A tryptophan, set in a helix among arginines and nonpolar side chains, marks the binding site on the target, a bacterial protein annotated as a regulatory protein FmdB zinc ribbon domain-containing protein. The binder is a 73-residue minibinder. All structures and binding outcomes described here are computational predictions, not measurements.

Target sequence: MCQSYKIACTCNQNEAEIFFGKMVLNETAIEEVYCPRCSQTVDSKHASRVWDNDWVLEMNLDVVRQYAGSMGISPQELTAEKVFDDGYATWVGITPDDTQRRNQERDQIQKLAKTDILAYYEAMKEWGLSREKRFSDEGWRKMRAYK

Starting binder sequence: NKQLEILIKALANFTDYDDDEDFLEDLLDRHRSGELSFADAADELMDFVEKSYFFGFDLEKFFDDARDFISSQ

Computed backbone of the complex, before any changes:
Amino acid sequence: MCQSYKIACTCNQNEAEIFFGKMVLNETAIEEVYCPRCSQTVDSKHASRVWDNDWVLEMNLDVVRQYAGSMGISPQELTAEKVFDDGYATWVGITPDDTQRRNQERDQIQKLAKTDILAYYEAMKEWGLSREKRFSDEGWRKMRAYK
Amino acid sequence: NKQLEILIKALANFTDYDDDEDFLEDLLDRHRSGELSFADAADELMDFVEKSYFFGFDLEKFFDDARDFISSQ
């Protein structure tokens, strides 16, 4: 299973989940996350930052630089955007409402696994595709698609 | 649960990515050995589906390819 990391925004009201591709980076590469409320005071134009959907992720580029050889990125080109574009990281912002809705949806689908495997399969498929459309429409990045 | 194991096996047979196939086969083995309960195995399968977008897995093709196998059971 591919590695991921959850980190709360400085406001502690929202969190993000970061996904690490190709098993190169880990949570030590992540400095901070700013949700849309907190990101309004953050300058998004910085080599260490990625801006998606009014969320800002700040990477620790000193840590990331230690992996530059493994990622094939020259130190002069190393930015958080390059790391994401090359498929070594991606992410999604998560609100409490997202978590509650996700949990309710999963609970309903899990009940089918015990009694009706085809219904479980169809519900899981529909749920997964609905989430993919949401993430795509919101502009969250796929990792493997950029290879 | 035998129904869940059939689903996991069907899904593992039709993934295009070796790492995803390895995960699903390991999930199946852990459930068969008793290491994972039915609830934990189902939860891990849902976790896999939930994160598929971010790892670039073609979820629609995956489910469509596995559907005929599941229906034949």

Mutations are always in the binder. Each variant is built on and compared with the baseline, the best design up to that point.

## Variant 1: Arg67Asp

Arg67, in binder helix 4, lies against the target's Tyr121 and pairs with its Glu122, but also sits near its positively charged Lys125. With aspartate here, the design comes out ahead in the prediction and becomes the baseline.

Asp67 hydrogen-bonds to Tyr121 and forms a salt bridge with Lys125, which the binder's Asp64 gives up. It now has a like charge nearby in Glu122, so the gain suggests that complementing the lysine matters more at this position.

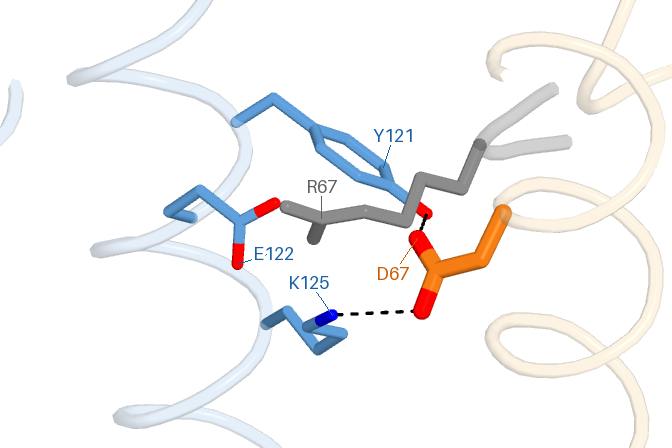
Arg67Asp beside target Tyr121, Glu122 and Lys125, with the old side chain in gray, the new one in orange and target residues in blue. Throughout, dashed lines are the polar contacts of just the one model drawn; the discussion ignores those that don't recur across predictions.

## Variant 2: Val49Tyr

Val49, in binder helix 3, rests on the target's Met124 and Trp127. The tyrosine variant comes out behind in the prediction and is dropped. Tyr49 finds no stable contact with the target, probably because a long, polar-tipped ring cannot settle where the compact valine fits.

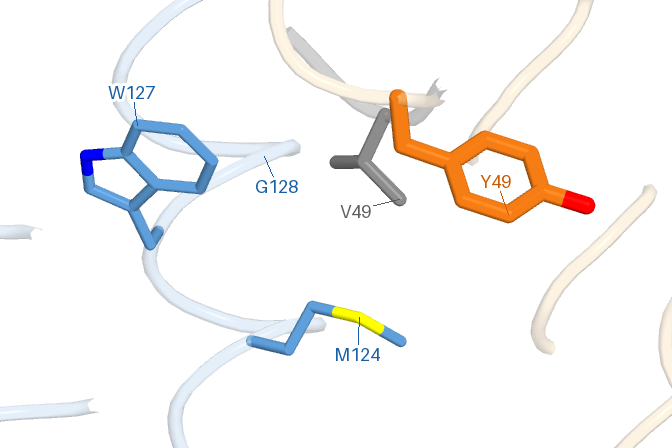
Val49Tyr with target Met124, Trp127 and Gly128.

## Variant 3: Phe38Leu and Tyr53Trp

Both positions are in binder helix 3. Phe38 contacts the target's Ala113 and Ile117, while Tyr53 lies among target Glu132, Phe135, Ser136 and the Trp140 to Lys142 loop, hydrogen-bonding to the Trp140 backbone. The prediction puts the pair ahead, and both mutations are carried forward.

Leu38 only grazes the target. Trp53 occupies much the same site as the tyrosine and hydrogen-bonds to the backbone of target Arg141 and Met143, the latter contact passing to it from the binder's Phe54. The larger ring may suit this site, but the two mutations cannot be credited separately.

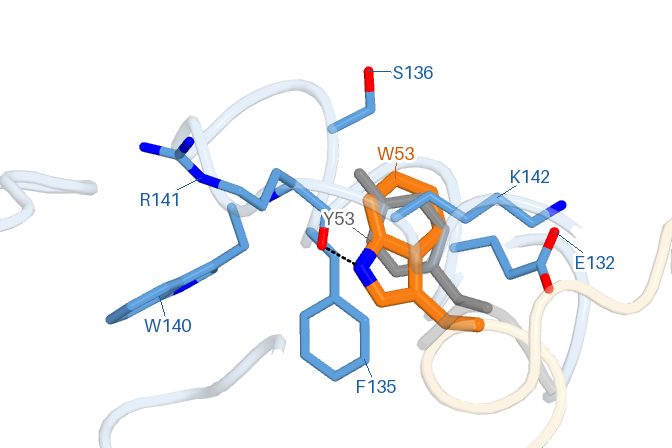
Tyr53Trp with target Glu132, Phe135, Ser136, Trp140, Arg141 and Lys142.

## Variant 4: Leu7Ile, Lys9Gln, Ala39Asp and Phe57Ile

In binder helix 1, Leu7 touches the target's Tyr121 and Lys9 has no lasting contact. Ala39 in helix 3 brushes target Gln110, and the loop residue Phe57 makes a backbone hydrogen bond to target Lys142. This variant comes out ahead in the prediction, and all four mutations enter the baseline.

Ile7 and Ile57 keep their predecessors' contacts, and Gln9 stays clear of the target. Asp39 gains a backbone hydrogen bond to Gln110 and lies against target Lys114, while the binder's Asn1 and Leu38 settle onto target Ile117. An acid near a lysine is a plausible contributor, though it is not tested alone.

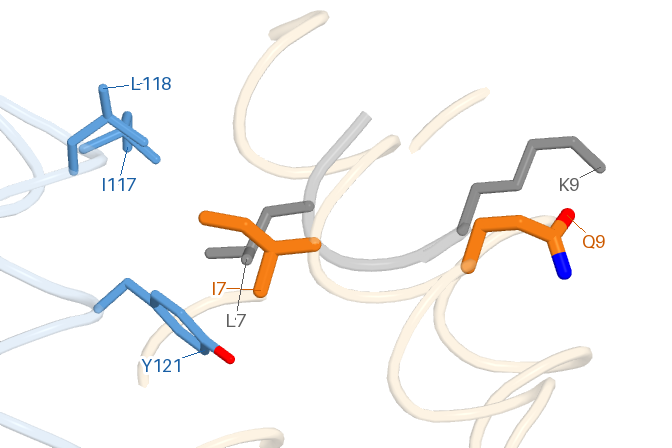
Leu7Ile and Lys9Gln with target Ile117, Leu118 and Tyr121.

## Variant 5: Asp47Asn, Phe48Trp, Glu50Leu and Gly56Asn

In binder helix 3, Asp47 pairs with the target's Arg106, and Glu50 bridges target Arg102 and Arg106 while lying on Trp127. Phe48 touches target Met1, and the loop residue Gly56 skims target Lys142 and Met143. The combination comes out far behind in the prediction and is discarded.

Asn47 still hydrogen-bonds to Arg106 and Leu50 still touches Arg102 and Trp127, but neither can form a salt bridge. Trp48 loses Met1, and Asn56 rests on Met143. Removing two acids that face arginines is the likeliest cause, although the other mutations may contribute.

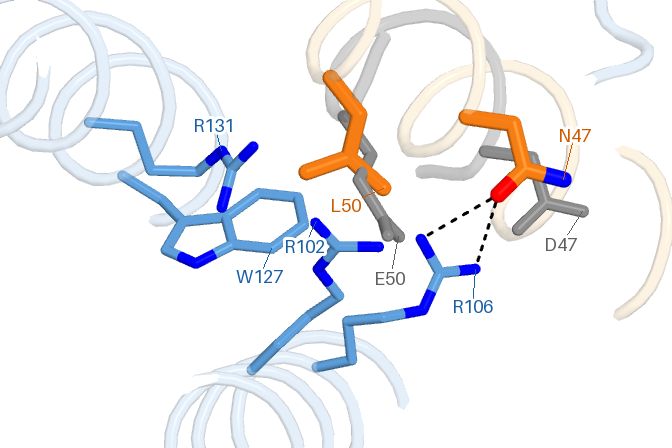
Glu50Leu and Asp47Asn with target Arg102, Arg106, Trp127 and Arg131.

## Variant 6: Gln3Asn and Asp47Arg

Gln3 in binder helix 1 touches the target's Ile117, and Asp47 is salt-bridged to target Arg106. In the prediction this variant comes out behind, leaving the baseline as it is.

Asn3 keeps the Ile117 contact. Arg47 puts a positive charge beside Arg106, and the binder's Asp43 also loses its hold on that arginine. Trading attraction for repulsion probably explains the setback.

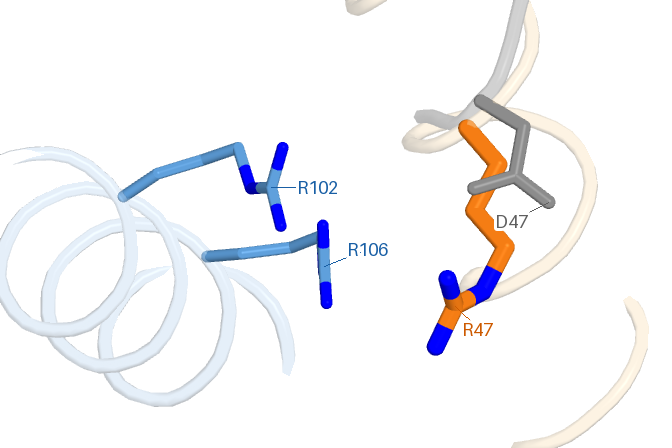
Asp47Arg with target Arg102 and Arg106.

## Variant 7: Tyr17Ser, Asp19Glu, Asp43Glu and Ser71Ala

The binder's loop residue Tyr17 lies along the target's tail, Ala145 to Lys147, and its Asp19 in helix 2 just reaches target Met1 and Met23. Asp43 in helix 3 pairs with target Arg106, and Ser71 in helix 4 has no steady partner. The variant comes out about level in the prediction and is not adopted.

Ser17 retains only a faint contact with the tail, and Glu19 and Ala71 have no stable target contacts. Glu43 preserves the salt bridge and also touches target Gln110. The tail contact appears dispensable, unless another change offsets its loss.

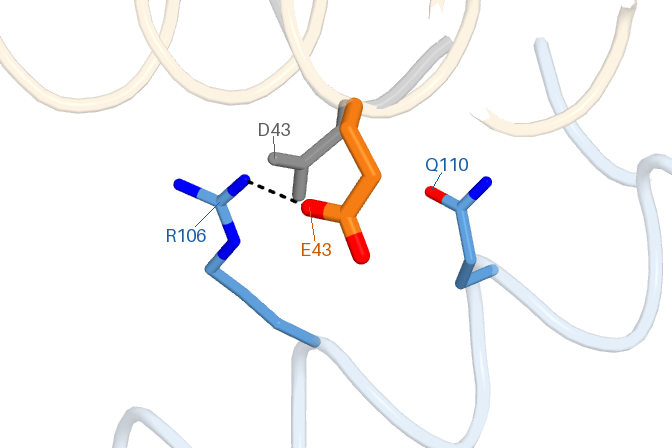
Asp43Glu with target Arg106 and Gln110.

## Variant 8: Met46Glu and Val49Tyr

Met46, in binder helix 3, nestles among the target's Arg106, Ile109, Tyr120, Met124 and Trp127, and Val49 shares the last two. The prediction places this pair far behind, and it is set aside.

Glu46 forms a salt bridge with Arg106 and hydrogen bonds with target Gln110 and Tyr120, but leaves Ile109, Met124 and Trp127. Tyr49 touches only Met124. Val49Tyr was already unfavorable alone, and the larger drop here suggests that new polar bonds do not repay the loss of methionine's hydrophobic packing.

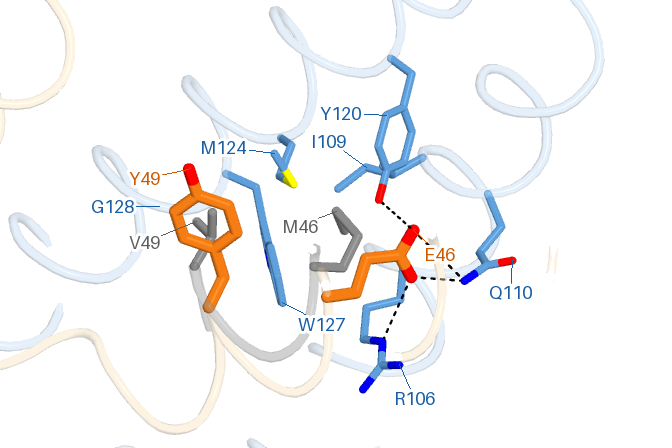
Met46Glu and Val49Tyr with target Arg106, Ile109, Gln110, Tyr120, Met124, Trp127 and Gly128.

## Variant 9: Thr15Val

Thr15 sits in a binder loop with no persistent target contact. Valine comes out even with the baseline in the prediction and is not kept. Val15 likewise stays off the target. The binder's Tyr17 slips from target Ala145 and Tyr146, again hinting that the tail contributes little.

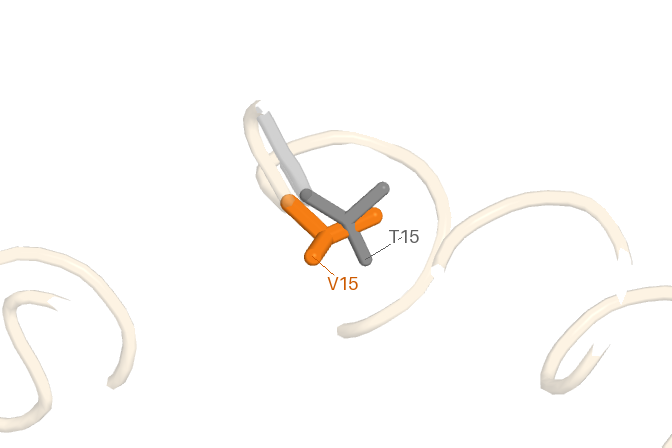
Thr15Val, with no target residue near enough to be drawn.

## Variant 10: Asp47Phe

Here the binder's Asp47, partner of target Arg106, is mutated alone. The design comes out behind in the prediction and is dropped.

Phe47 touches target Met1 instead of the arginine, and nearby the binder's Trp53 loses its hydrogen bond to the target's Trp140 backbone. A hydrophobic contact seems a poor exchange for the salt bridge, consistent with the asparagine and arginine variants.

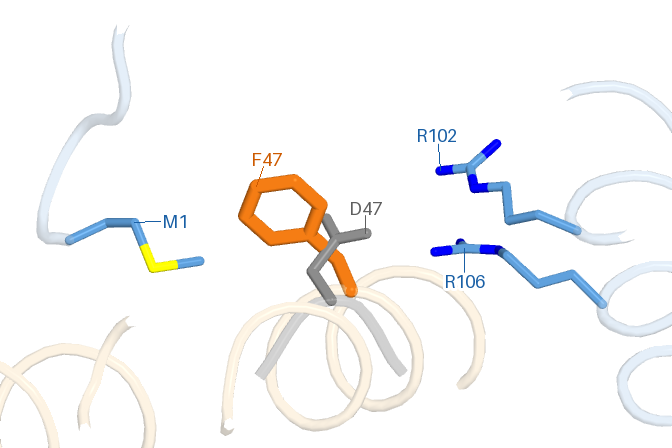
Asp47Phe with target Met1, Arg102 and Arg106.

## Variant 11: Glu50Leu and Phe54Gln

The binder's Glu50 bridges target Arg102 and Arg106. Phe54, a turn further along helix 3, fills a patch formed by target Phe19, Thr90, Trp91, Val92 and Phe135. Together the mutations come out far behind in the prediction, and neither is retained.

Leu50 touches Arg102 and target Trp127 and Arg131 without any charge pairing. Gln54 loses Trp91 and Phe135, and the neighboring Trp53 loses hydrogen bonds to the target backbone. Both lost salt bridges and reduced aromatic packing could be responsible.

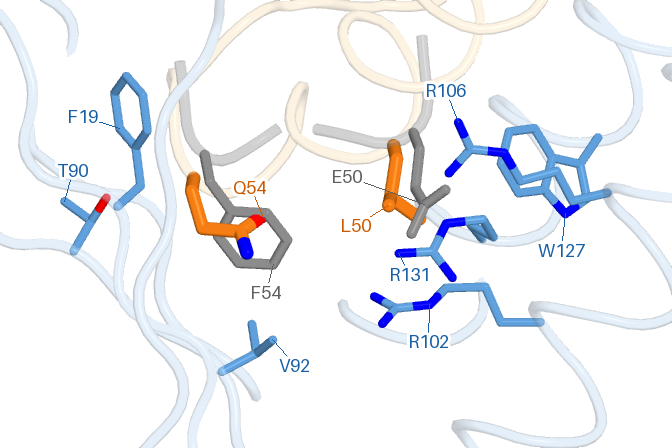
Phe54Gln and Glu50Leu with target Phe19, Thr90, Val92, Arg102, Arg106, Trp127 and Arg131.

## Variant 12: Asp47Glu

The binder's Asp47, paired with target Arg106, is lengthened by a methylene group. The result is level in the prediction, so aspartate stays. Glu47 keeps the Arg106 bridge and also reaches target Arg102. Across the substitutions at this position, negative charge appears to matter more than length.

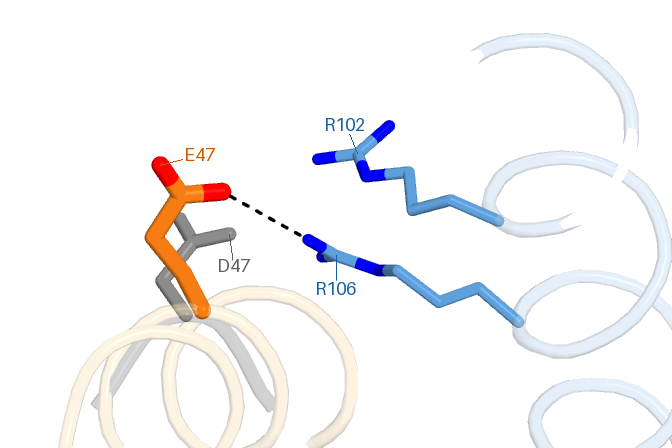
Asp47Glu with target Arg102 and Arg106.

## Variant 13: Asp43Leu, Lys51Arg, Phe54Tyr and Phe55Leu

All four sites are in binder helix 3. Asp43 pairs with target Arg106, and Lys51 pairs with target Glu17 while touching target Phe19. Phe54 lies on the patch around target Val92, and Phe55 on target Met1, Cys2 and Phe19. The variant comes out neither ahead nor behind in the prediction and is not carried forward.

Leu43 and Leu55 make only slight contact, and Arg51 keeps Phe19 but not the salt bridge. Tyr54 retains much of the packing and hydrogen-bonds to Glu17, while the binder's Glu50 gains a bridge to target Arg131. Gains may offset losses, or the contacts given up may simply be minor.

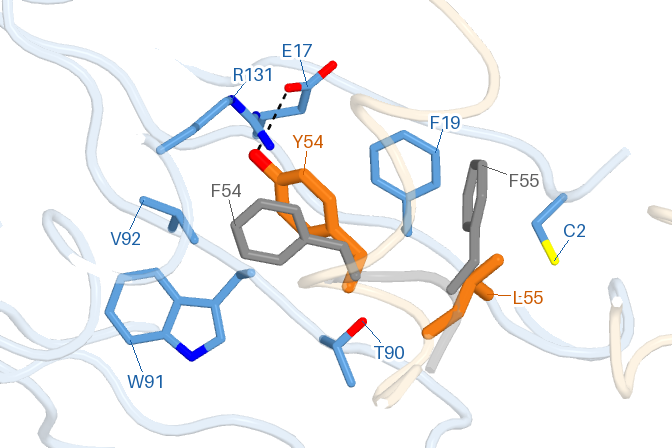
Phe54Tyr and Phe55Leu with target Cys2, Glu17, Phe19, Thr90, Trp91, Val92 and Arg131.

## Variant 14: Leu38Ala and Trp53Phe

The binder's Leu38 touches target Ile117, and its Trp53 lies between target Phe135 and the Trp140 loop, hydrogen-bonding to that loop's backbone. The prediction has this pair about even with the baseline, which stands.

Ala38 leaves the target. Phe53 keeps the packing but not the hydrogen bonds, while the binder's Phe54 regains its backbone bond to target Met143. Aromatic packing at 53 may thus matter more than those bonds, and the contacts leave the gain in variant 3 without a clear explanation.

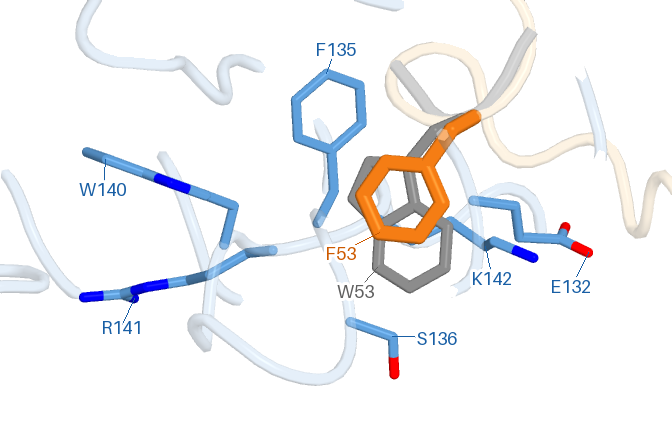
Trp53Phe with target Glu132, Phe135, Ser136, Trp140, Arg141 and Lys142.

## Variant 15: Phe23Tyr and Phe55Val

Phe23 in binder helix 2 touches the target's Met1, and the binder's Phe55 covers target Met1, Cys2 and Phe19. This variant comes out roughly tied in the prediction and is not adopted. Tyr23 has no stable contact and Val55 keeps only Cys2, suggesting that packing on the target's N-terminus is of minor importance.

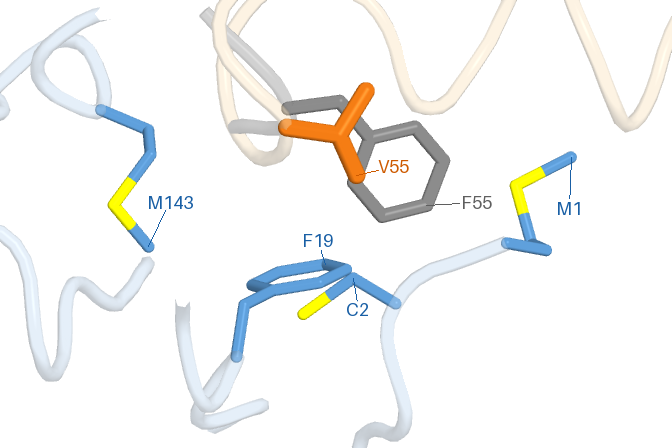
Phe55Val with target Met1, Cys2, Phe19 and Met143.

## Variant 16: Met46Leu, Glu50Met, Phe54Trp and Ile57Trp

The binder's Met46 and Glu50 both lie against target Trp127, with Glu50 also bridging Arg102 and Arg106. Phe54 occupies the patch around target Val92, and Ile57 makes a backbone hydrogen bond to target Lys142. The set comes out behind in the prediction and is discarded.

Leu46 keeps most of the methionine's neighbors but misses Trp127, and Met50 touches the arginines without salt bridges. Trp54 retains only target Phe19, perhaps being too bulky, and Trp57 loses steady contact. Any of these losses could contribute.

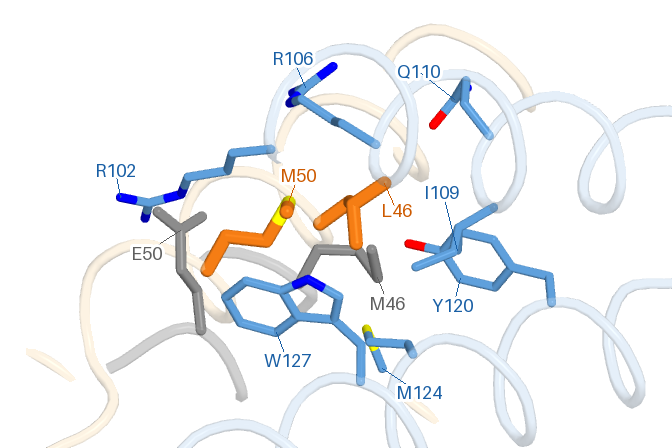
Met46Leu and Glu50Met with target Arg102, Arg106, Ile109, Gln110, Tyr120, Met124 and Trp127.

## The final design and the target's preferences

The best design is variant 4, carrying Leu7Ile, Lys9Gln, Phe38Leu, Ala39Asp, Tyr53Trp, Phe57Ile and Arg67Asp. It comes out far ahead of the starting binder in the prediction, with a confidently modelled interface.

Final binder sequence: NKQLEIIIQALANFTDYDDDEDFLEDLLDRHRSGELSLDDAADELMDFVEKSWFFGIDLEKFFDDADDFISSQ

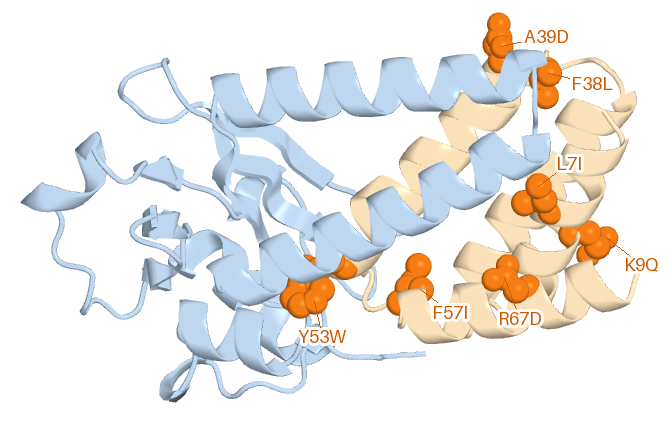
The final complex, with the target in pale blue, the binder in pale orange and side chains that differ from the start as orange spheres.

The predictions favor a binder whose helix 3 combines hydrophobic packing with well-placed acids. Methionine at binder position 46 and a compact valine at 49 cover the target's Met124 and Trp127. Aspartate or glutamate at 47 and glutamate at 50 meet target Arg102 and Arg106, though position 50 is only ever changed alongside others. An aromatic ring suits 53, beside target Phe135, and phenylalanine or tyrosine suits 54, over target Phe19 and Val92. In helix 4, aspartate is preferred to arginine at 67, near target Lys125.

Binder positions 15, 17, 23, 38, 43 and 55 appear more forgiving. The predictions disfavor tyrosine at 49 and loss of the acid at 47. On the evidence of combined mutations, they also disfavor a charge at 46, an uncharged residue at 50, and glutamine or tryptophan at 54.